# Substitutions in a nanobody against a Prunus FBD domain-containing protein

The starting design was a 116-residue nanobody set against the strands of an FBD domain-containing protein from Prunus, whose sequence here may represent a single domain. All structures were predicted, and every binding outcome was computed from them rather than measured.

Target sequence: MPPPLNNVCSLDLRIGNVVDELVPAMVSLFRGMPNLCNMLINTKPPLDDPKSNTSGFNTGYWKMQNLAFINQLKDVTIKLFDGSNGVELVRYMLECAQNLEKMLIICLPQNLDDNMRRLDESKKISRATVLFHESRDFLL

Starting nanobody: QVQLVESGGGLVRTGGSLRLSCAASGSTFDFALAKWYRQAPGLQREWIATIFSTGSTEYASSVEGRFTGSRENEETVYLYLNNLEPEDTAVYYCEVLDVNTSRTYWGQGTQVTVSS

Computed backbone of the complex, before any changes:
């Protein structure tokens, strides 16, 4: 088992989408990085994307993990695609990251209004500056 | 009102290099995201690069390996253009999402012309 990454502050996570199979691996990764403060979740689904479950995990699942990094987290950028796993992760961060300063949510133009609506209540809990940016560029 | 200023364009031969810069005019901003675009005459504007606040970058396939984006600080980003080809001739623009205002800003563009 590799040692904890106690001195890691920044993570650039490159994935296809937040699929159900990935969520437990993300939990394990974050558990190994208790001092993580800056995070980029950079998604790019494959063009030939098989049908994968993307809605199997809610904010409560994340809260139950009791992850230490949440108390140190300051800056997050995340690209959101279809499915709710990504939105539920953002909801968890907004509701639980007491030191969060910035949350940048990048999404497709057609998903912008729905994502803003889904996160409205969680945004009110957070003291962070929450930014929404629509972009088609990450499909390229 | 904050304005972004692109600079560093010009005329260069095929195979040449340029460094473009994008900086705020007159005041500071804290960028959450910076992007480079280009627009050749008669064509739609094309995304070419994103620079994230962490310093991470991503590129359109048409320029990957030849162009490099970077940031100097919270207020200035660069785009290094290497191995330029006539097809790279365009006006190059930066777009910045500023944390302080929650708004995106565009520069006026800088012309790059690549001769044979």

Numbering is sequential along each chain and follows no antibody scheme.

All three binding loops reached the target. L33 in CDR1, F52 in CDR2, and L97 and V99 in CDR3 covered a largely nonpolar surface formed by target L40, T77, L104, I106, T129, L131 and H133. CDR2 added polar contacts with target D12, R14, K79 and K102, while binder K35, Y37 and W47 met the target's C-terminal stretch. Each trial was compared with the parent sequence, meaning the best design up to that point.

## Trial 1: L97S

Binder L97, which rested on target L104, L131 and H133, became serine. For this variant, predicted affinity declined sharply. No reliable pose emerged, plausibly because a small polar side chain could not cover the nonpolar patch. The substitution was dropped.

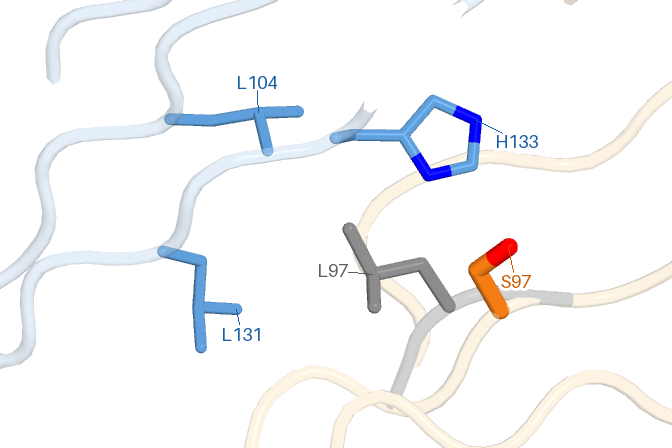
L97S, with the old side chain in gray, the new one in orange, and target L104, L131 and H133 in blue. Each close-up shows one of several predicted models, with close polar atoms joined by dashes; the text goes by what most predictions agree on, which may be fewer bonds.

## Trial 2: S53I

The binder was changed by S53I, replacing a CDR2 serine hydrogen-bonded to target K102. What followed for modelled binding was impairment. Isoleucine lay against K102, which also gained a salt bridge from binder D30 and contact with binder V99, but binder L33 lost target I106. The bulkier residue may have shifted the neighboring packing. Serine stayed.

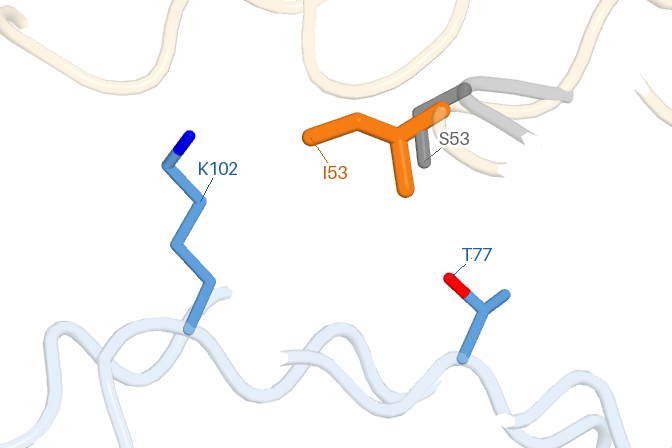
S53I beside target T77 and K102.

## Trial 3: L33Q/S53D

Glutamine replaced binder L33, which touched target L104, I106 and H133, and aspartate replaced S53, the partner of target K102. The pair was predicted to bind far more loosely than the parent sequence and was discarded. The complex could not be modelled with confidence. A polar amide probably suited the nonpolar patch poorly, although either substitution could have been responsible.

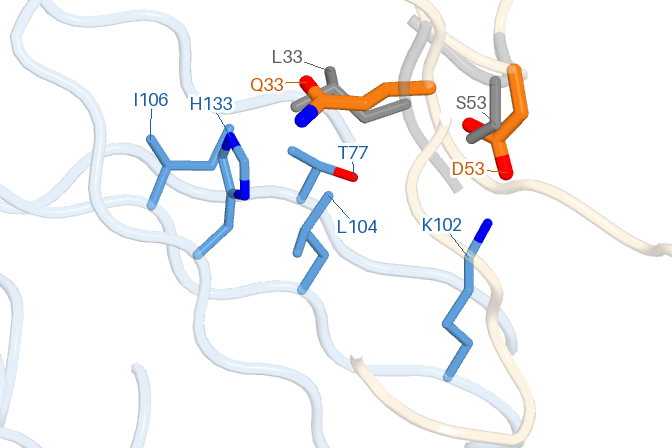
L33Q/S53D laid onto the parent pose, with target K102, L104, I106 and H133.

## Trial 4: L97V/S102A

In CDR3, valine replaced L97 over target L104, L131 and H133, and alanine replaced S102, which only grazed target T129 and L131. By prediction, this variant bound less tightly than the parent sequence, which was retained.

Valine kept only target H133, while alanine reached target L131. Binder V99 moved from target T129 to K102, binder L33 lost target H133, and the hydrogen bond from binder S53 disappeared. The shorter reach of valine was a plausible cause, though it was not tested separately.

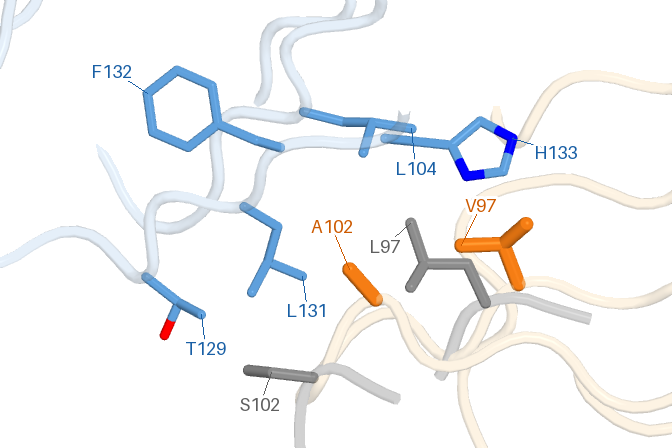
L97V/S102A with target L104, T129, L131 and H133.

## Trial 5: L33I/S56P

Binder L33, seated on target L104, I106 and H133, became isoleucine, and S56 in CDR2, hydrogen-bonded to target D12, became proline. Computed affinity fell steeply, and no dependable pose was found. Isoleucine branches closer to the backbone than leucine, while proline removes a hydroxyl and constrains the loop, so either could have spoiled the fit. Neither was kept.

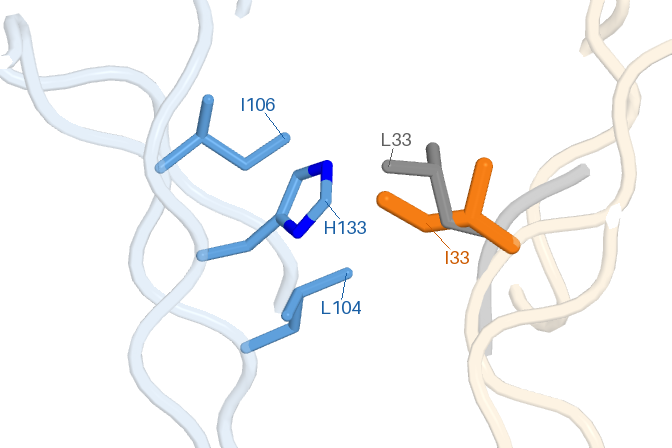
The L33I substitution with target L104, I106 and H133.

## Trial 6: L33T

The binder was changed by L33T alone, at the same contact with target L104, I106 and H133. The predicted consequence was severe impairment of binding, with no convincing placement of the nanobody. Threonine probably lacked the length and nonpolar surface to span these residues. Leucine remained.

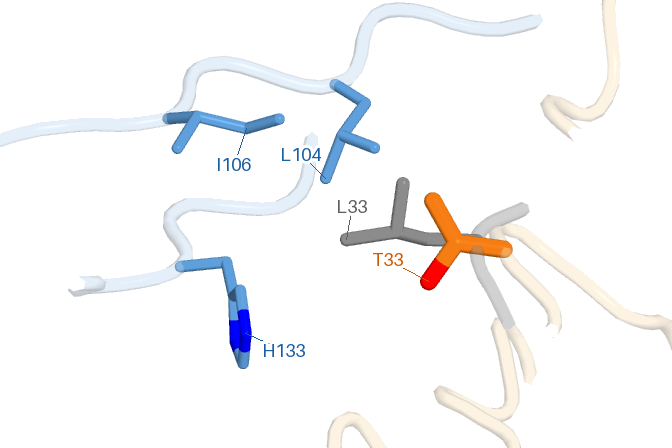
L33T facing target L104, I106 and H133.

## Trial 7: K35H/T54S

Histidine replaced K35 in CDR1, which hydrogen-bonded to target H133 and S135 and formed a salt bridge with D137. Serine replaced T54 in CDR2, at the fringe of target L40. The variant was predicted to bind more tightly and became the parent sequence.

Histidine kept the bond to target H133 and leaned on target R136, which gained a hydrogen bond from binder Y37 and a salt bridge from binder E95. Binder S54 remained peripheral, S53 lost its bond to target K102, and binder E58 came near the like charge of target D137. The rearrangement pointed to histidine as the likelier contributor, but no variant separated the two substitutions.

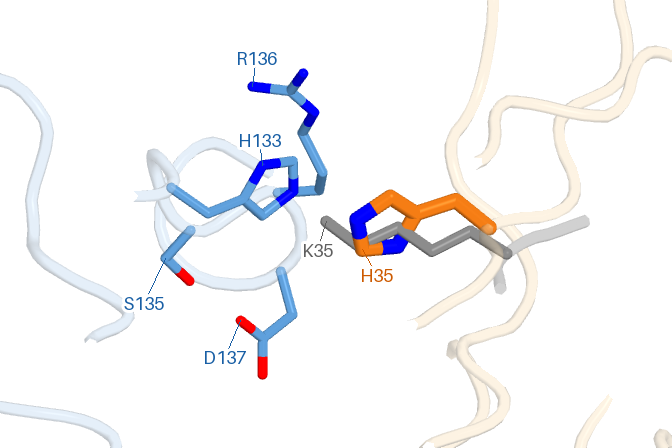
K35H with target H133, S135, R136 and D137.

## Trial 8: E58A

Alanine replaced E58 in CDR2, which hydrogen-bonded to target N42, paired with K79 and lay near D137. Taken alone, E58A was expected to bind much less tightly than the parent sequence and was set aside. No trustworthy pose remained. The glutamate's polar contacts apparently outweighed any repulsion from the target's aspartate.

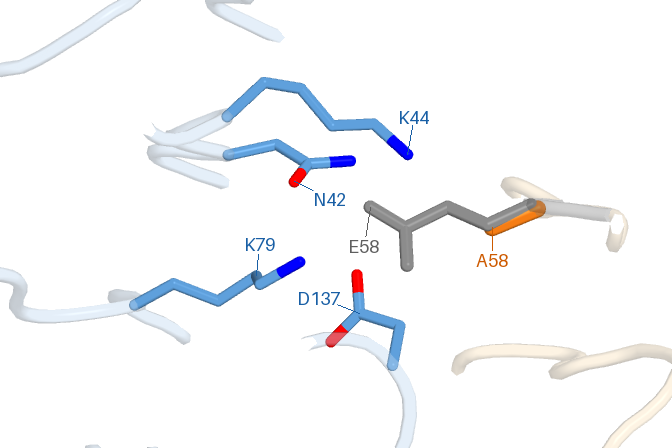
E58A laid onto the parent pose, with target N42, K79 and D137.

## Trial 9: F52W/T104D

Binder F52, lying on target L40, T77 and I106, became tryptophan. Binder T104 in CDR3, scarcely in contact with target H133 and R136, became aspartate. Modelled affinity declined greatly, and the pair was rejected. Without a credible pose the cause stayed uncertain: the larger ring may have crowded its site, or the added charge may have been unfavorable.

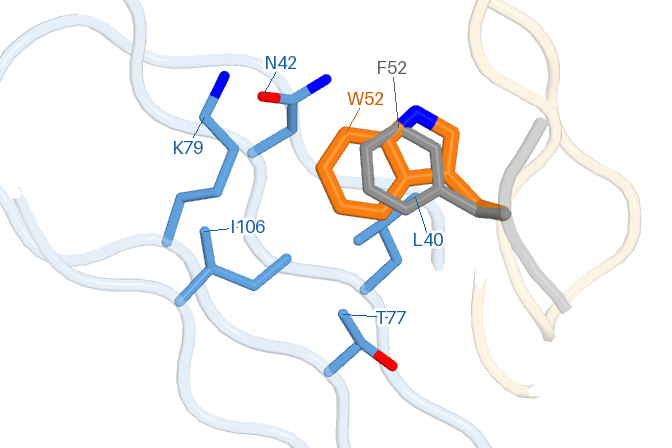
F52W among target L40, T77 and I106.

## Trial 10: S56Y/E95W

The binder was changed by S56Y/E95W, replacing the serine bonded to target D12 and the CDR3 glutamate paired with target R136. Predicted binding was heavily impaired. The nanobody adopted a different pose, in which the tyrosine merely brushed target N7 and V8, and the tryptophan target A25. One or both large rings may not have fitted the original interface. The parent sequence stood.

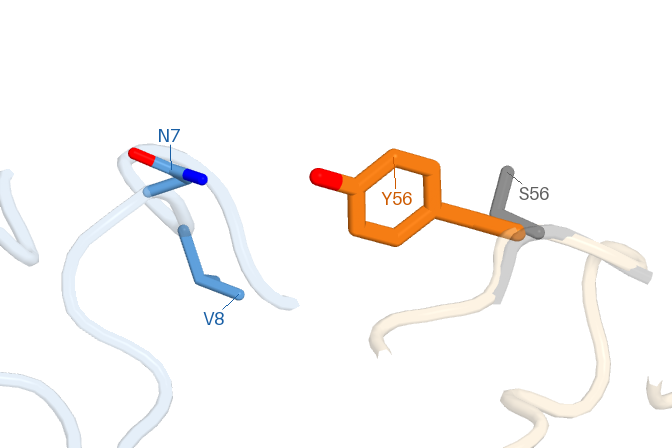
S56Y near target N7 and V8, with the parent binder laid onto the variant's pose.

## Trial 11: L33A/S56G

Two binder side chains were trimmed: L33, against target L104, I106 and H133, and S56, bonded to target D12. The computed result was far looser binding, and both original residues were retained. No pose was well supported. Lost nonpolar contact, a missing hydroxyl and the flexibility of glycine could each have contributed.

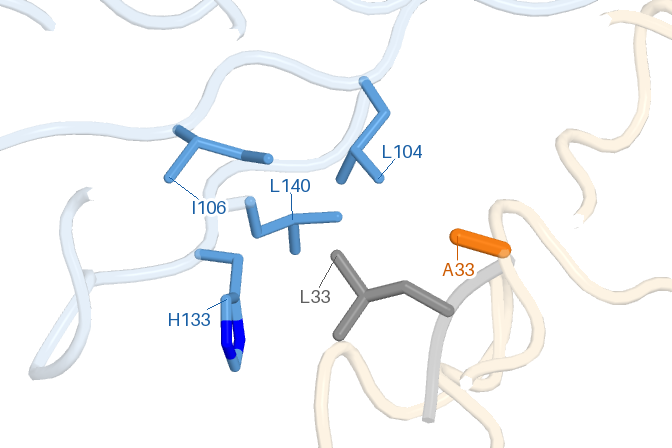
L33A with target L104, I106, H133 and L140.

## Trial 12: F52K/L97N

Lysine replaced binder F52 over target L40, T77 and I106, and asparagine replaced binder L97, then touching target L131 and H133. The variant was expected to bind much less tightly than the parent sequence and was abandoned. Its placement was unresolved, probably because charged and polar groups had replaced two hydrophobic contacts at once.

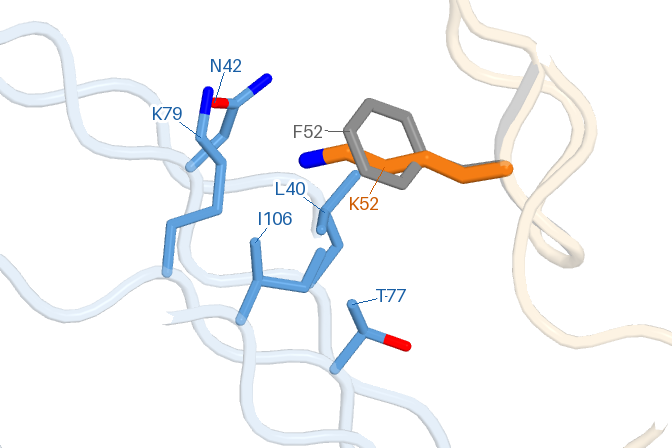
F52K laid onto the parent pose, with target L40, T77 and I106.

## Trial 13: S56R/E58F

Binder S56, the partner of target D12, became arginine, and binder E58, the partner of target N42 and K79, became phenylalanine. Predicted affinity dropped sharply, leaving no reliable complex. Arginine could in principle pair with the target's aspartate, but E58A had already suggested that losing the glutamate was costly enough to explain the result. Neither substitution went forward.

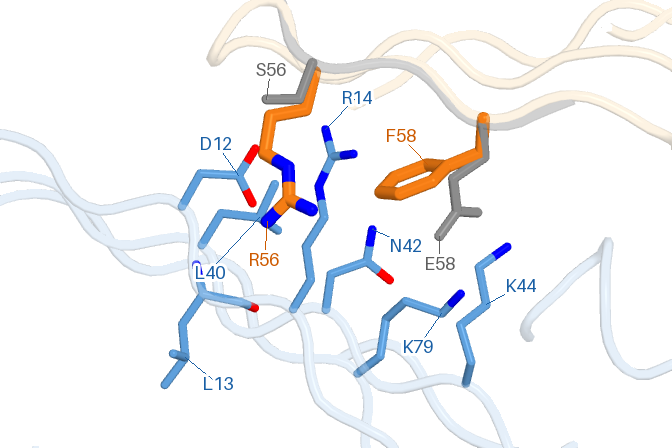
S56R/E58F laid onto the parent pose, with target D12, R14, N42 and K79.

## Trial 14: A32Y

The binder was changed by A32Y, at a CDR1 position just within reach of target L104 and L131. What followed was weaker computed binding, so alanine stayed. Tyrosine settled on both leucines, binder T57 gained a backbone hydrogen bond to target R14, and binder S102 met target L131, while binder V99 lost target K102. These contacts, mostly gains, did not explain the decline.

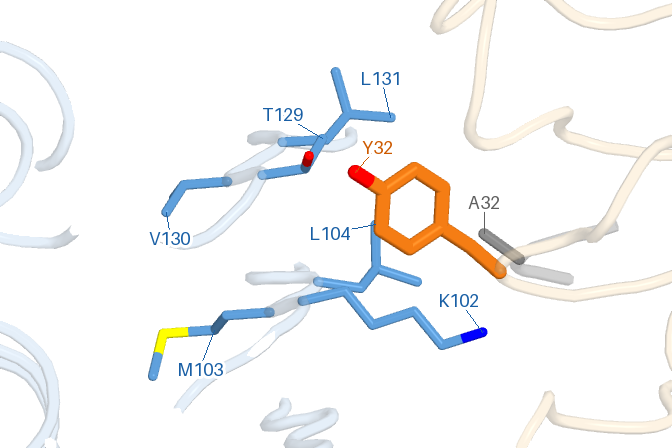
A32Y with target K102, L104 and L131.

## Trial 15: E95L

Leucine replaced binder E95, the CDR3 residue salt-bridged to target R136. The variant was predicted to be a tighter binder and became the parent sequence.

The leucine itself only skimmed target H133. Target R136 lost its contacts with binder H35 and Y37, while target F138 came to rest against binder H35, W47 and T50. Binder E58 also no longer lay close to target D137. The benefit was probably indirect: releasing the arginine may have let the target's C-terminal loop present its phenylalanine to the nanobody.

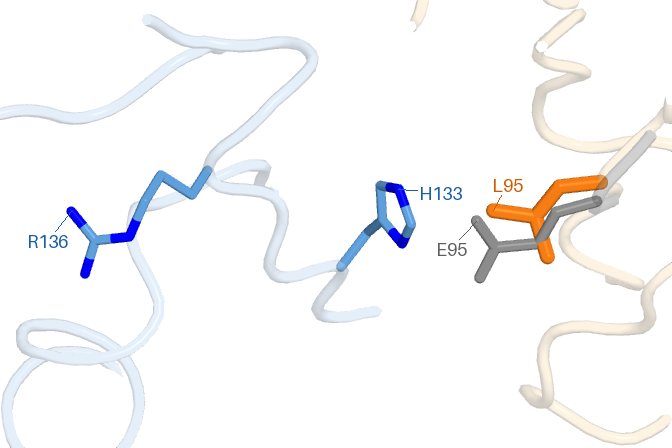
E95L beside target H133 and R136.

## Trial 16: T50I

Isoleucine replaced T50 in CDR2, which touched target F138. Taken alone, T50I was predicted to bind far less tightly than the parent sequence and was not adopted. No secure pose was obtained. The larger side chain may have taken space needed by the target's aromatic ring.

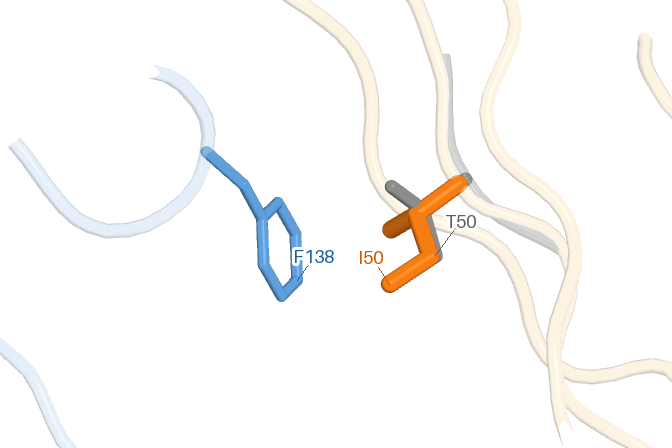
T50I laid onto the parent pose, with target F138.

## The resulting design: K35H/T54S/E95L

The best design carried K35H/T54S/E95L. Its interface was modelled with confidence, and its predicted binding was far better than that of the starting design.

Final nanobody: QVQLVESGGGLVRTGGSLRLSCAASGSTFDFALAHWYRQAPGLQREWIATIFSSGSTEYASSVEGRFTGSRENEETVYLYLNNLEPEDTAVYYCLVLDVNTSRTYWGQGTQVTVSS

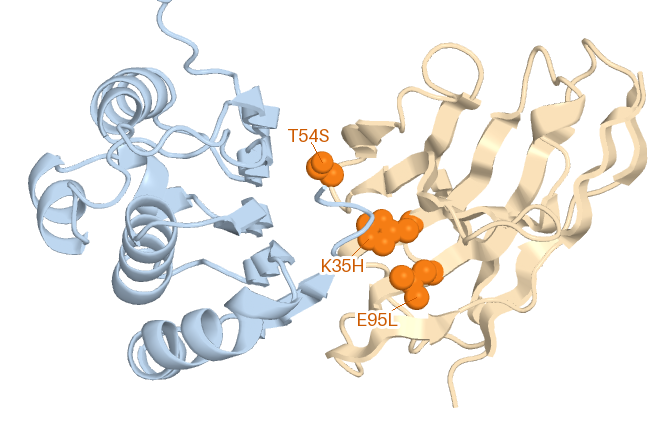
The whole final complex, with the target in pale blue, the binder in pale orange and the K35H/T54S/E95L side chains as orange spheres.

## What the predictions favored

Over the target's strands, the predictions favored leucines at binder positions 33 and 97, together covering target L104, L131 and H133, and phenylalanine at 52 against target L40 and T77. Beside these, they favored binder E58 paired with target N42 and K79, and a small hydrogen-bonding residue at 56 facing target D12. The evidence for positions 52 and 56 was less direct, since neither was changed alone.

At the target's C-terminal loop, the preferred arrangement gathered binder H35, W47, T50, F52 and E58 around target F138, with leucine rather than glutamate at binder position 95. Binder S54 came along with H35 and had no demonstrated role of its own.

The predictions argued against shorter or polar residues at binder positions 33 and 97, removal of the carboxylate at 58, and the bulkier residues tried at 32, 50 and 53. Additional contacts alone were an unreliable guide. The favored binder preserved the close fit on the strands and left room for target F138.